The target is the glycine cleavage system H protein from Pseudomonadota, a small carrier that shuttles reaction intermediates between the enzymes of glycine breakdown.

Target sequence: MNAPADLKYTNTHAWLEDMGDNKYRVGITDYAQDELGDIVYVEPPEVDKQYAQIEECAVVESVKSTSDIYCPLSGVVVEINPALEDSPEIINTEPYSDGWIFILKASDISEMDELIDADEYSALIEEG

The binder is a nanobody (VHH) with this starting sequence: EVQLVESGGGLVQAGESLRLSCAASGSISRILLMGWYRQPPGKQREGVAAINSYGVINYAESVKGRFAISKANAKNTVYLQMNSLRPEDTAVYYCKVLAGVISYWGQGTQVTVSS

The predicted pose of the binder on its target:
């Protein structure tokens, strides 16, 4: 699945959807879920906890491996996706929509300058 | 398929410095993030410092100003310069690397800081 043009991305396979009011909805990309395989468990970040940019904030476990999710911006987690507790495979089937993992209130918007657009992310994953 | 080897640990006196290194080898996908973690005696493993492929750096509050992370991309190696060491810095130090979508861990190197 092509990376949606209206999202921002990290080089560690997160996508961000701008929700307004410095809030961003965060998940992992279609490329990341495909490489990981069937997702069987998600450990979400803690609601109301502050995380720094590139700090580990969540864990995704697949049938093949365990992978950390790195927080894309410094901020406070304000919401997690409750559906992933019982149905983590939504990440595989709807990575850019229902498969979102958390919503983050960014504390330093200048950090957006370190994020990449869909074309740059697509080039990153083509390099391997 | 990635192997990580930490080195540079040891026993030092409080106030001294150590430099840890971690070299990644094997079938290496693009390395996207490298970091250092530590596990103090009787405590949970905690993050110390991380650097991504664009040069974004994060430090734990307890080490800011004393520790510096850096990398040598041509060598697939990450370093942790640890200055002004304190007994509280005593721990097994691990490196961790994100290559592609998979995280790999080193086996750890002991750092002991005596007062």
């Amino acid at each position: 699945m092509n990376a949606p043009a209206d999202l921002k991305y990290t080089n560690t396979h997160a996508w961000l959807e701008d929700m307004g009011d410095n809030k961003y909805r965060v998940g992992i990309t279609d490329y990341a879920q495909d490489e990981l395989g069937d997702i069987v468990y998600v450990e979400p970040p803690e609601v109301d906890k502050q995380y720094a940019q590139i700090e580990e904030c969540a864990v995704v476990e697949s049938v093949k491996s365990t992978s950390d999710i790195y927080c894309p911006l410094s901020g406070v987690v304000v919401e997690i996706n409750p559906a992933l507790e019982d149905s983590p495979e939504i990440i595989n089937t709807e990575p850019y929509s229902d498969g979102w993992i958390f919503i983050l209130k960014a504390s330093d918007i200048s950090e957006m300058d370190e994020l990449i657009d869909a074309d740059e992310y697509s080039a990153l994953i083509e390099e391997g | 398929e990635v192997q990580l080897v930490e080195s540079g640990g040891g026993l030092v006196q409080a106030g001294e410095s150590l430099r840890l290194s971690c070299a990644a080898s094997g079938s290496i996908s693009r390395i996207l993030l490298m970091g250092w973690y530590r596990q103090p005696p009787g405590k949970q493993r905690e993050g110390v410092a991380a650097i991504n492929s664009y040069g974004v750096i994060n430090y734990a509050e307890s080490v800011k100003g004393r520790f510096a992370i850096s990398k040598a991309n041509a060598k697939n190696t990450v370093y942790l310069q640890m200055n002004s060491l304190r007994p509280e810095d005593t721990a097994v130090y691990y490196c961790k690397v994100l290559a592609g979508v998979i995280s790999y861990w080193g086996q750890g190197t002991q750092v002991t800081v005596s007062s």

Residues are numbered sequentially along each chain, not by an antibody scheme. The site on the target spans loops (Asn11 to His13, Ala52 to Glu56), a strand bearing Asp68 and Tyr70, and helical residues including Tyr31, Glu35 and Leu36. It mixes acidic side chains with hydrophobic patches. The starting nanobody meets it with all three CDRs and framework Tyr37. All structures and binding outcomes here are computed, so they are plausible estimates and not measurements. Each candidate is made from, and compared with, the best design so far, called the template.

## Candidate 1: V101A

For binding to the target, V101A is predicted to be neutral. In CDR3, Val101 lies against target His13, Tyr31, Ala32, Glu35 and Leu36. Alanine reaches only Tyr31 and Glu35, and binder Leu33 also loses touch with target Ile54. The full bulk of valine seems dispensable, and the template is unchanged.

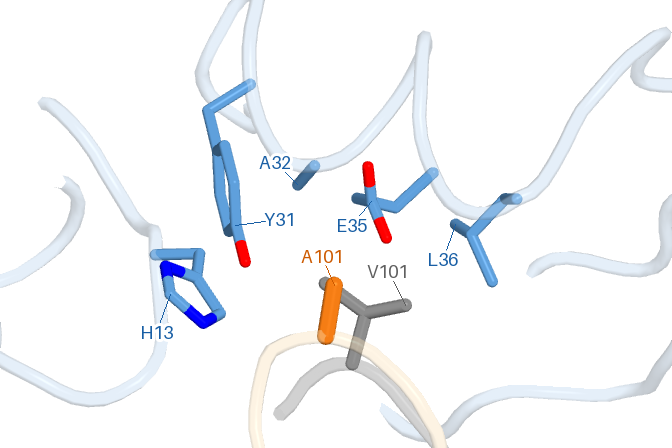
V101A, with the old side chain in gray, the new one in orange, and target His13, Tyr31, Ala32, Glu35 and Leu36 in blue. These views use one predicted model apiece and draw its polar contacts as dashes; the text goes by what most predictions agree on, which may be fewer bonds.

## Candidate 2: G100A

Once G100A is made, the binder is expected to grip the target about as tightly as the template does. This CDR3 residue hydrogen-bonds to target His13 through its backbone, and the added methyl group leaves that bond intact. The template keeps glycine.

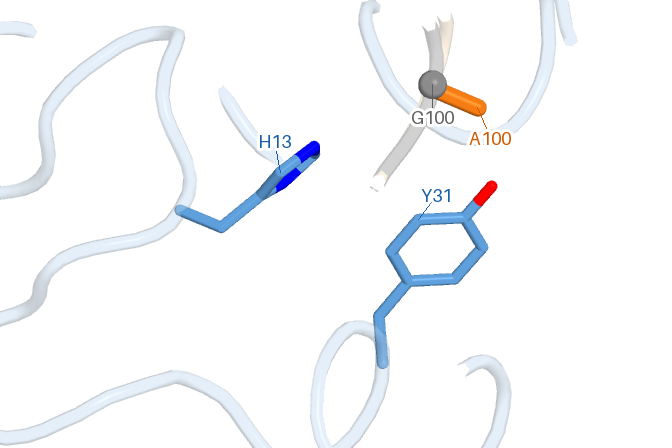
G100A beside target His13 and Tyr31.

## Candidate 3: S103K

S103K is inconsequential for predicted binding. Ser103 in CDR3 only grazes target Asp68 and Tyr70, whereas lysine forms a salt bridge with Asp68. That aspartate already pairs with binder Lys96, which may be why another positive charge adds little. The mutation is not kept.

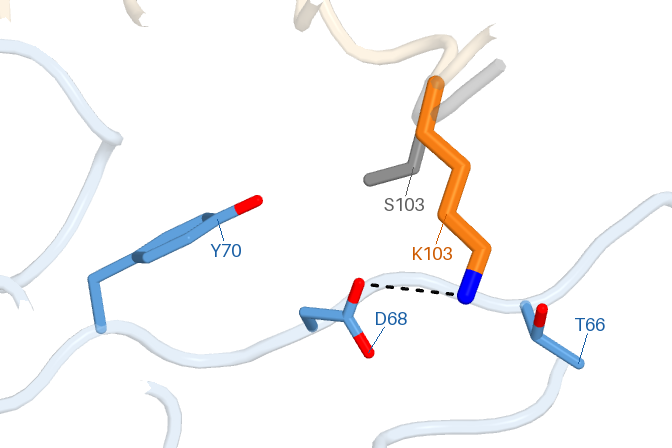
S103K near target Thr66, Asp68 and Tyr70.

## Candidate 4: R30L/K96H/L98N

With R30L/K96H/L98N in place, the modelled binder falls far short of the template, which is retained. In the template, CDR1 Arg30 pairs with target Glu127, CDR3 Lys96 pairs with target Glu56 and Asp68, and CDR3 Leu98 rests on target Thr12. The mutant cannot be placed reliably on the target. Losing salt bridges and a hydrophobic contact together is a plausible cause, but the effects cannot be separated.

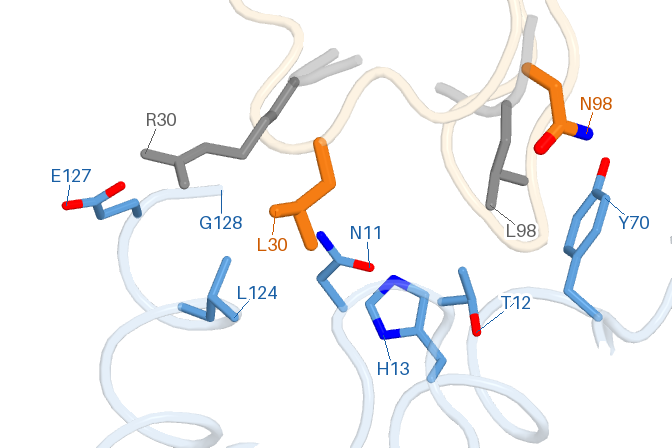
R30L and L98N with target Thr12, Tyr70, Leu124 and Glu127.

## Candidate 5: L33F

L33F leaves predicted binding as it is. Leu33 in CDR1 touches target Thr12, Ile54 and Tyr70, and phenylalanine keeps the contacts with Ile54 and Tyr70. This largely hydrophobic patch seems to accept a ring without rewarding it, so leucine stays.

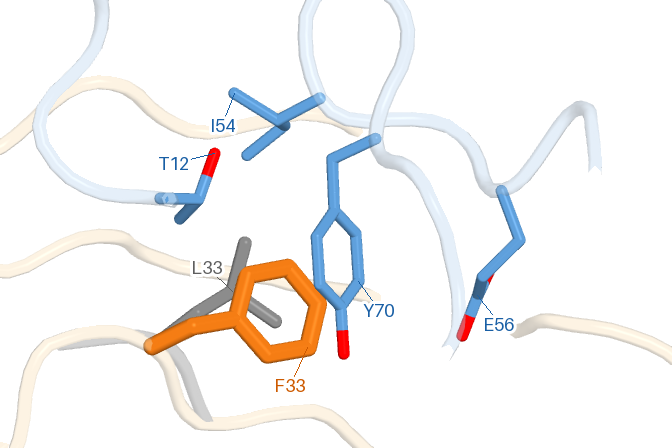
L33F among target Thr12, Ile54, Glu56 and Tyr70.

## Candidate 6: R30K/L33R/N52G

For binding to the target, R30K/L33R/N52G is predicted to be strongly detrimental, and it is discarded. No dependable bound structure emerges. R30K preserves the charge that pairs with target Glu127, but L33R brings a charge to the patch around target Ile54 and Tyr70, and N52G removes a CDR2 side chain that leans on Ile54. Either of the latter changes could be responsible, though neither is tested alone.

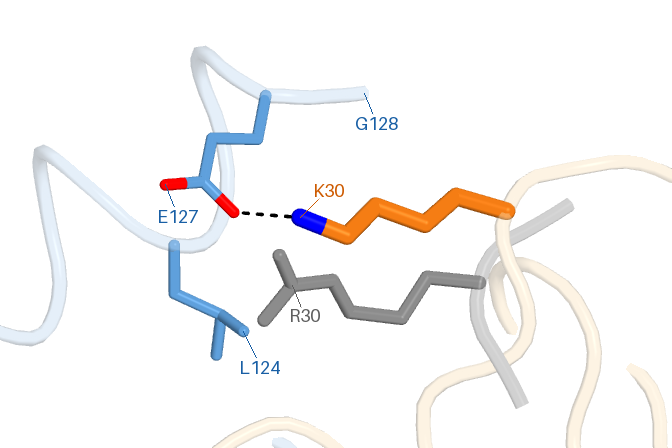
R30K near target Leu124, Glu127 and Gly128.

## Candidate 7: G100S

Once G100S is made, the binder is expected to hold the target about as firmly as the template does. Serine keeps the backbone hydrogen bond to target His13 and adds a hydrogen bond to target Tyr31. The new bond may do little more than replace bonds to water, and the template stands.

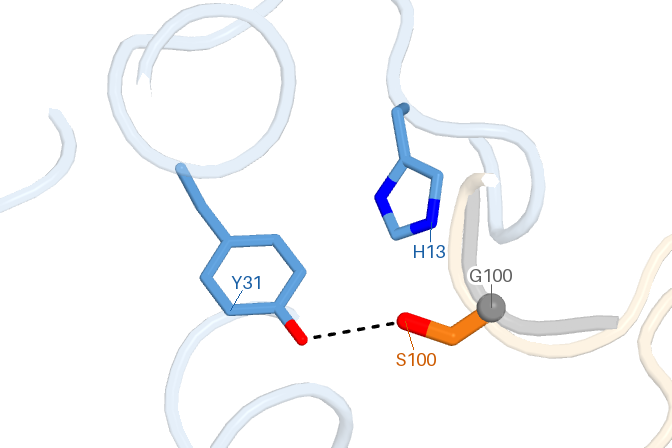
G100S beside target His13 and Tyr31.

## Candidate 8: L32G

L32G is beneficial for predicted binding and enters the template. Leu32 in CDR1 makes a backbone hydrogen bond to target Asn11 and presses against target His13. Glycine keeps the bond and gives up the side-chain contact, so the contacts do not explain the gain. Relief of crowding or a more comfortable loop conformation is possible.

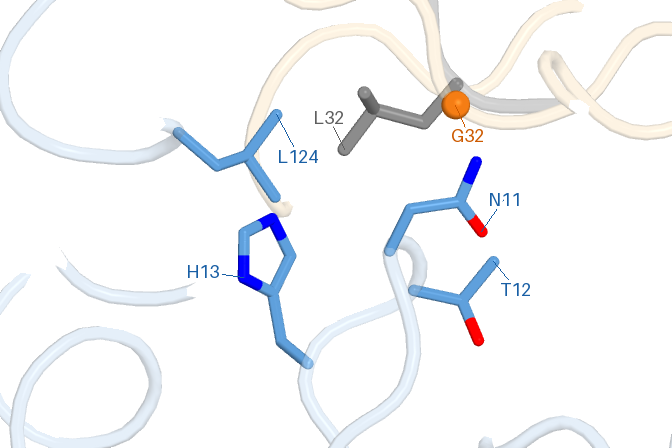
L32G with target Asn11, Thr12, His13 and Leu124.

## Candidate 9: L98E

With L98E in place, the binder is predicted to underperform the template by a wide margin. Leu98 now sits against target Thr12 and Tyr70, while the glutamate variant has no trustworthy placement. A carboxylate probably suits this position poorly, since it replaces hydrophobic packing and brings negative charge near target Asp68. Leucine is retained.

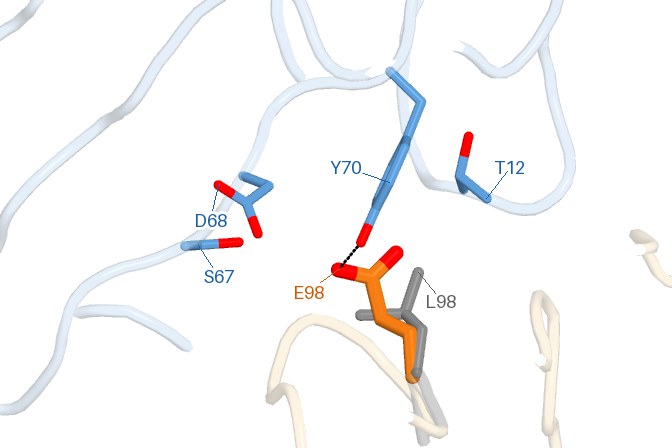
L98E near target Thr12, Ser67, Asp68 and Tyr70.

## Candidate 10: R30H/Y54W/G100L

The computed effect of R30H/Y54W/G100L is to weaken binding, and the template stays. Binder Arg30 only skims target Leu124 and Gly128 in this comparison, whereas histidine hydrogen-bonds to the backbone of Leu124 and Glu127. In CDR2, tryptophan keeps the contacts of Tyr54 with target Asn11 and Ile116 but loses its hydrogen bond to Glu120. Binder Leu100 loses the backbone bond to target His13. Alanine and serine both preserve that bond, so excess bulk at position 100 is a reasonable but unproven suspect.

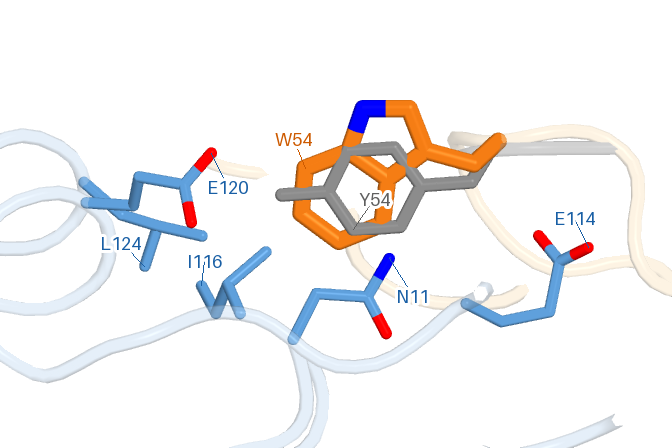
Y54W with target Asn11, Glu114, Ile116, Glu120 and Leu124.

## Candidate 11: G32L/S53P/Y54F

For binding to the target, G32L/S53P/Y54F is predicted to be highly detrimental, and it is not kept. G32L restores contact with target His13 but undoes an earlier gain. In CDR2, proline cannot make the hydrogen bond from Ser53 to target Asn11, and Phe54 touches Asn11 but no longer target Ile116 or Glu120. Binder Leu33 and Asn52 also part from target Thr12 and Ile54, respectively. These scattered losses suggest that the loops shift, perhaps because proline constrains the backbone.

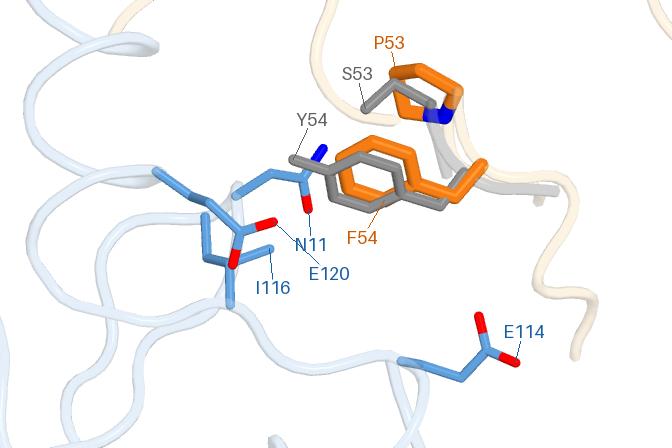
Y54F and S53P near target Asn11, Glu114, Ile116 and Glu120.

## Candidate 12: Y54E

Once Y54E is made, the predicted grip is about as tight as that of the template, which keeps tyrosine. Glutamate gives up the contacts with target Asn11, Ile116 and Glu120 and lies near the like charge of Glu114. The backbone bond from binder Gly32 to target Asn11 disappears too. The contacts do not explain why this costs so little, but the result suggests that Tyr54 is not essential.

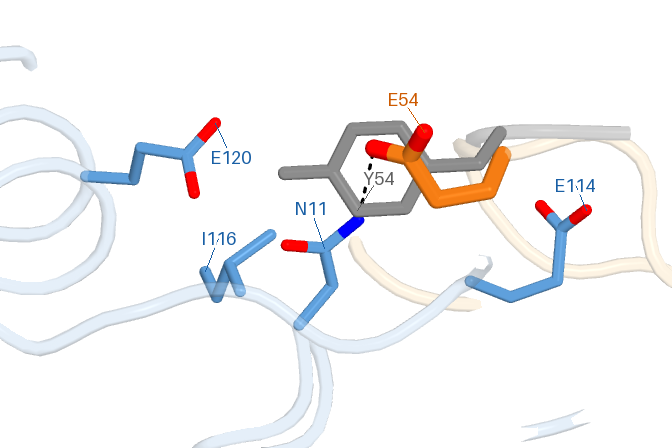
Y54E near target Asn11, Glu114, Ile116 and Glu120.

## Candidate 13: L33Y/N58D/G100Y

L33Y/N58D/G100Y is very harmful to predicted binding and is dropped. In the template, Leu33 and CDR2 Asn58 both touch target Ile54, and Gly100 bonds to target His13. The mutant's position is too uncertain for its contacts to be read. The tyrosines may crowd the interface, and the aspartate may be repelled by the acidic surface.

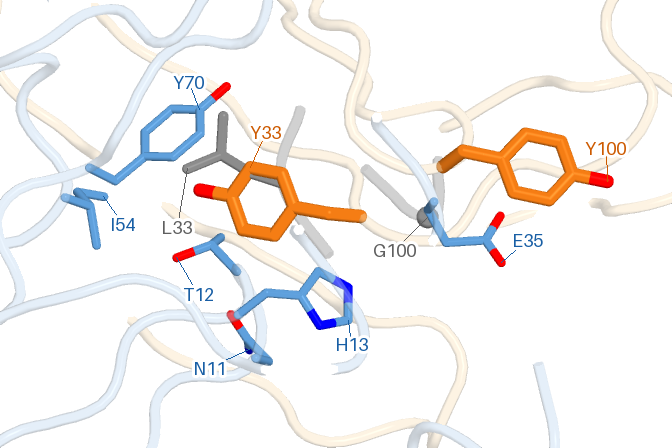
L33Y and G100Y with target Thr12, His13, Glu35, Ile54 and Tyr70.

## Candidate 14: L98F

With L98F in place, the binder is predicted to outbind the template and so replaces it. Phenylalanine keeps leucine's contacts with target Thr12 and Tyr70 and also reaches His13. Binder Ser103 gains a hydrogen bond to target Asp68, while binder Leu33 leaves target Thr12. A larger nonpolar side chain probably fills this space better, consistent with the poor showing of glutamate here.

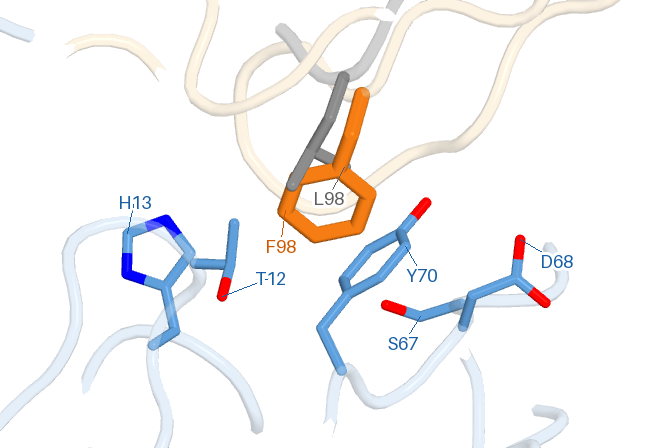
L98F among target Thr12, His13, Ser67, Asp68 and Tyr70.

## Candidate 15: I28T/L33I/N58Y

The computed effect of I28T/L33I/N58Y is to strengthen binding, and all three mutations are carried forward. Binder Asn58 touches only target Ile54, whereas tyrosine spreads across Ala52, Ile54 and Glu55. Binder Ile33 keeps target Tyr70 and trades Ile54 for Thr12. CDR1 position 28 has no stable contact before or after. Elsewhere, binder Arg30 leaves target Leu124 and Glu127 to hydrogen-bond with Tyr31, and binder Tyr54 loses target Ile116. The broader footprint of Tyr58 is an attractive explanation, but no candidate isolates it.

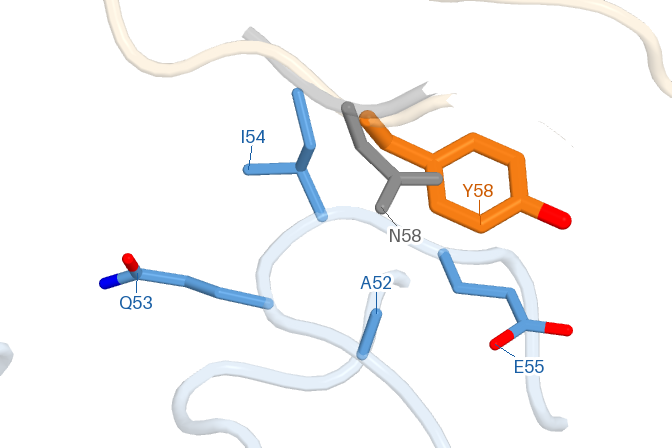
N58Y beside target Ala52, Gln53, Ile54 and Glu55.

## Candidate 16: R30L/V56I/F98L

For binding to the target, R30L/V56I/F98L is predicted to be detrimental, so the template is unchanged. R30L exchanges the hydrogen bond to target Tyr31 for contact with Gly128. In CDR2, Ile56 meets target Gln53, Ile54 and Glu114 just as valine does. Binder Leu98 still touches target Thr12 and Tyr70, and binder Val101 gains target His13. The contacts say little about the decline, although reversing the favorable L98F probably contributes.

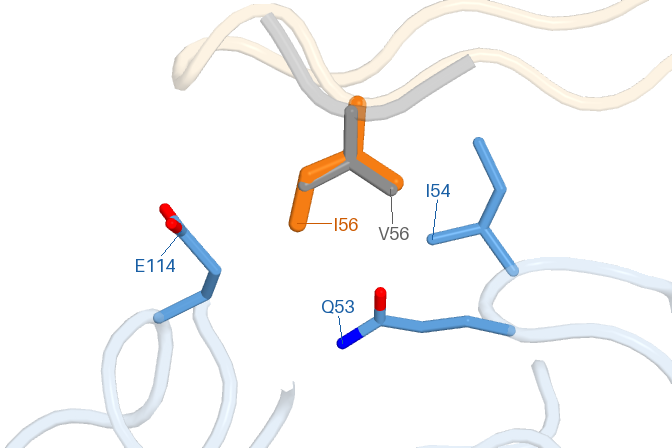
V56I with target Gln53, Ile54 and Glu114.

## Candidate 17: S53T

Once S53T is made, the binder is expected to grip about as tightly as the template does. Threonine retains a hydroxyl group and the hydrogen bond to target Asn11, and its extra methyl adds no contact. Serine stays.

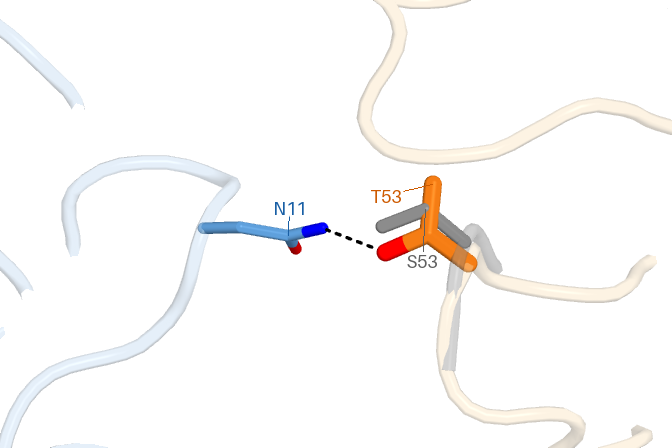
S53T beside target Asn11.

## The resulting design

The best design is candidate 15, which carries I28T/L32G/L33I/N58Y/L98F. It is predicted to bind far better than the starting nanobody, and its interface is modelled with confidence.

Final sequence: EVQLVESGGGLVQAGESLRLSCAASGSTSRIGIMGWYRQPPGKQREGVAAINSYGVIYYAESVKGRFAISKANAKNTVYLQMNSLRPEDTAVYYCKVFAGVISYWGQGTQVTVSS

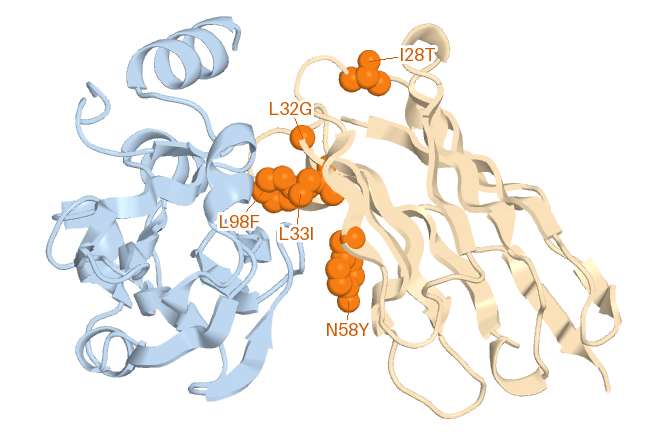
The final complex, with the target in pale blue, the binder in pale orange, and side chains that differ from the start as orange spheres.

## What the target asks of a binder

The predictions favor nonpolar and aromatic side chains over target Thr12, Ile54 and Tyr70. The clearest single gains come from phenylalanine at binder position 98 and from glycine at 32, next to target Asn11 and His13. Isoleucine at 33 and tyrosine at 58 are favored as part of a group with Thr28, while Asn52 and Val56 complete the binder's cover of target Ile54.

Polar contacts surround this center. Binder Lys96 pairs with target Glu56 and Asp68, supported by hydrogen bonds from binder Tyr37 and Ser103, although neither Lys96 nor Tyr37 is tested alone. Serine or threonine at binder position 53 keeps a bond to target Asn11, and glycine, alanine or serine at 100 keeps the backbone bond to target His13. Binder positions 54, 101 and 103 tolerate the single substitutions tried.

The predictions argue most directly against a negative charge at position 98. On the weaker evidence of combined mutations, they also disfavor bulky residues at 100, proline at 53, arginine or tyrosine at 33, aspartate at 58, and replacement of Arg30 or Lys96.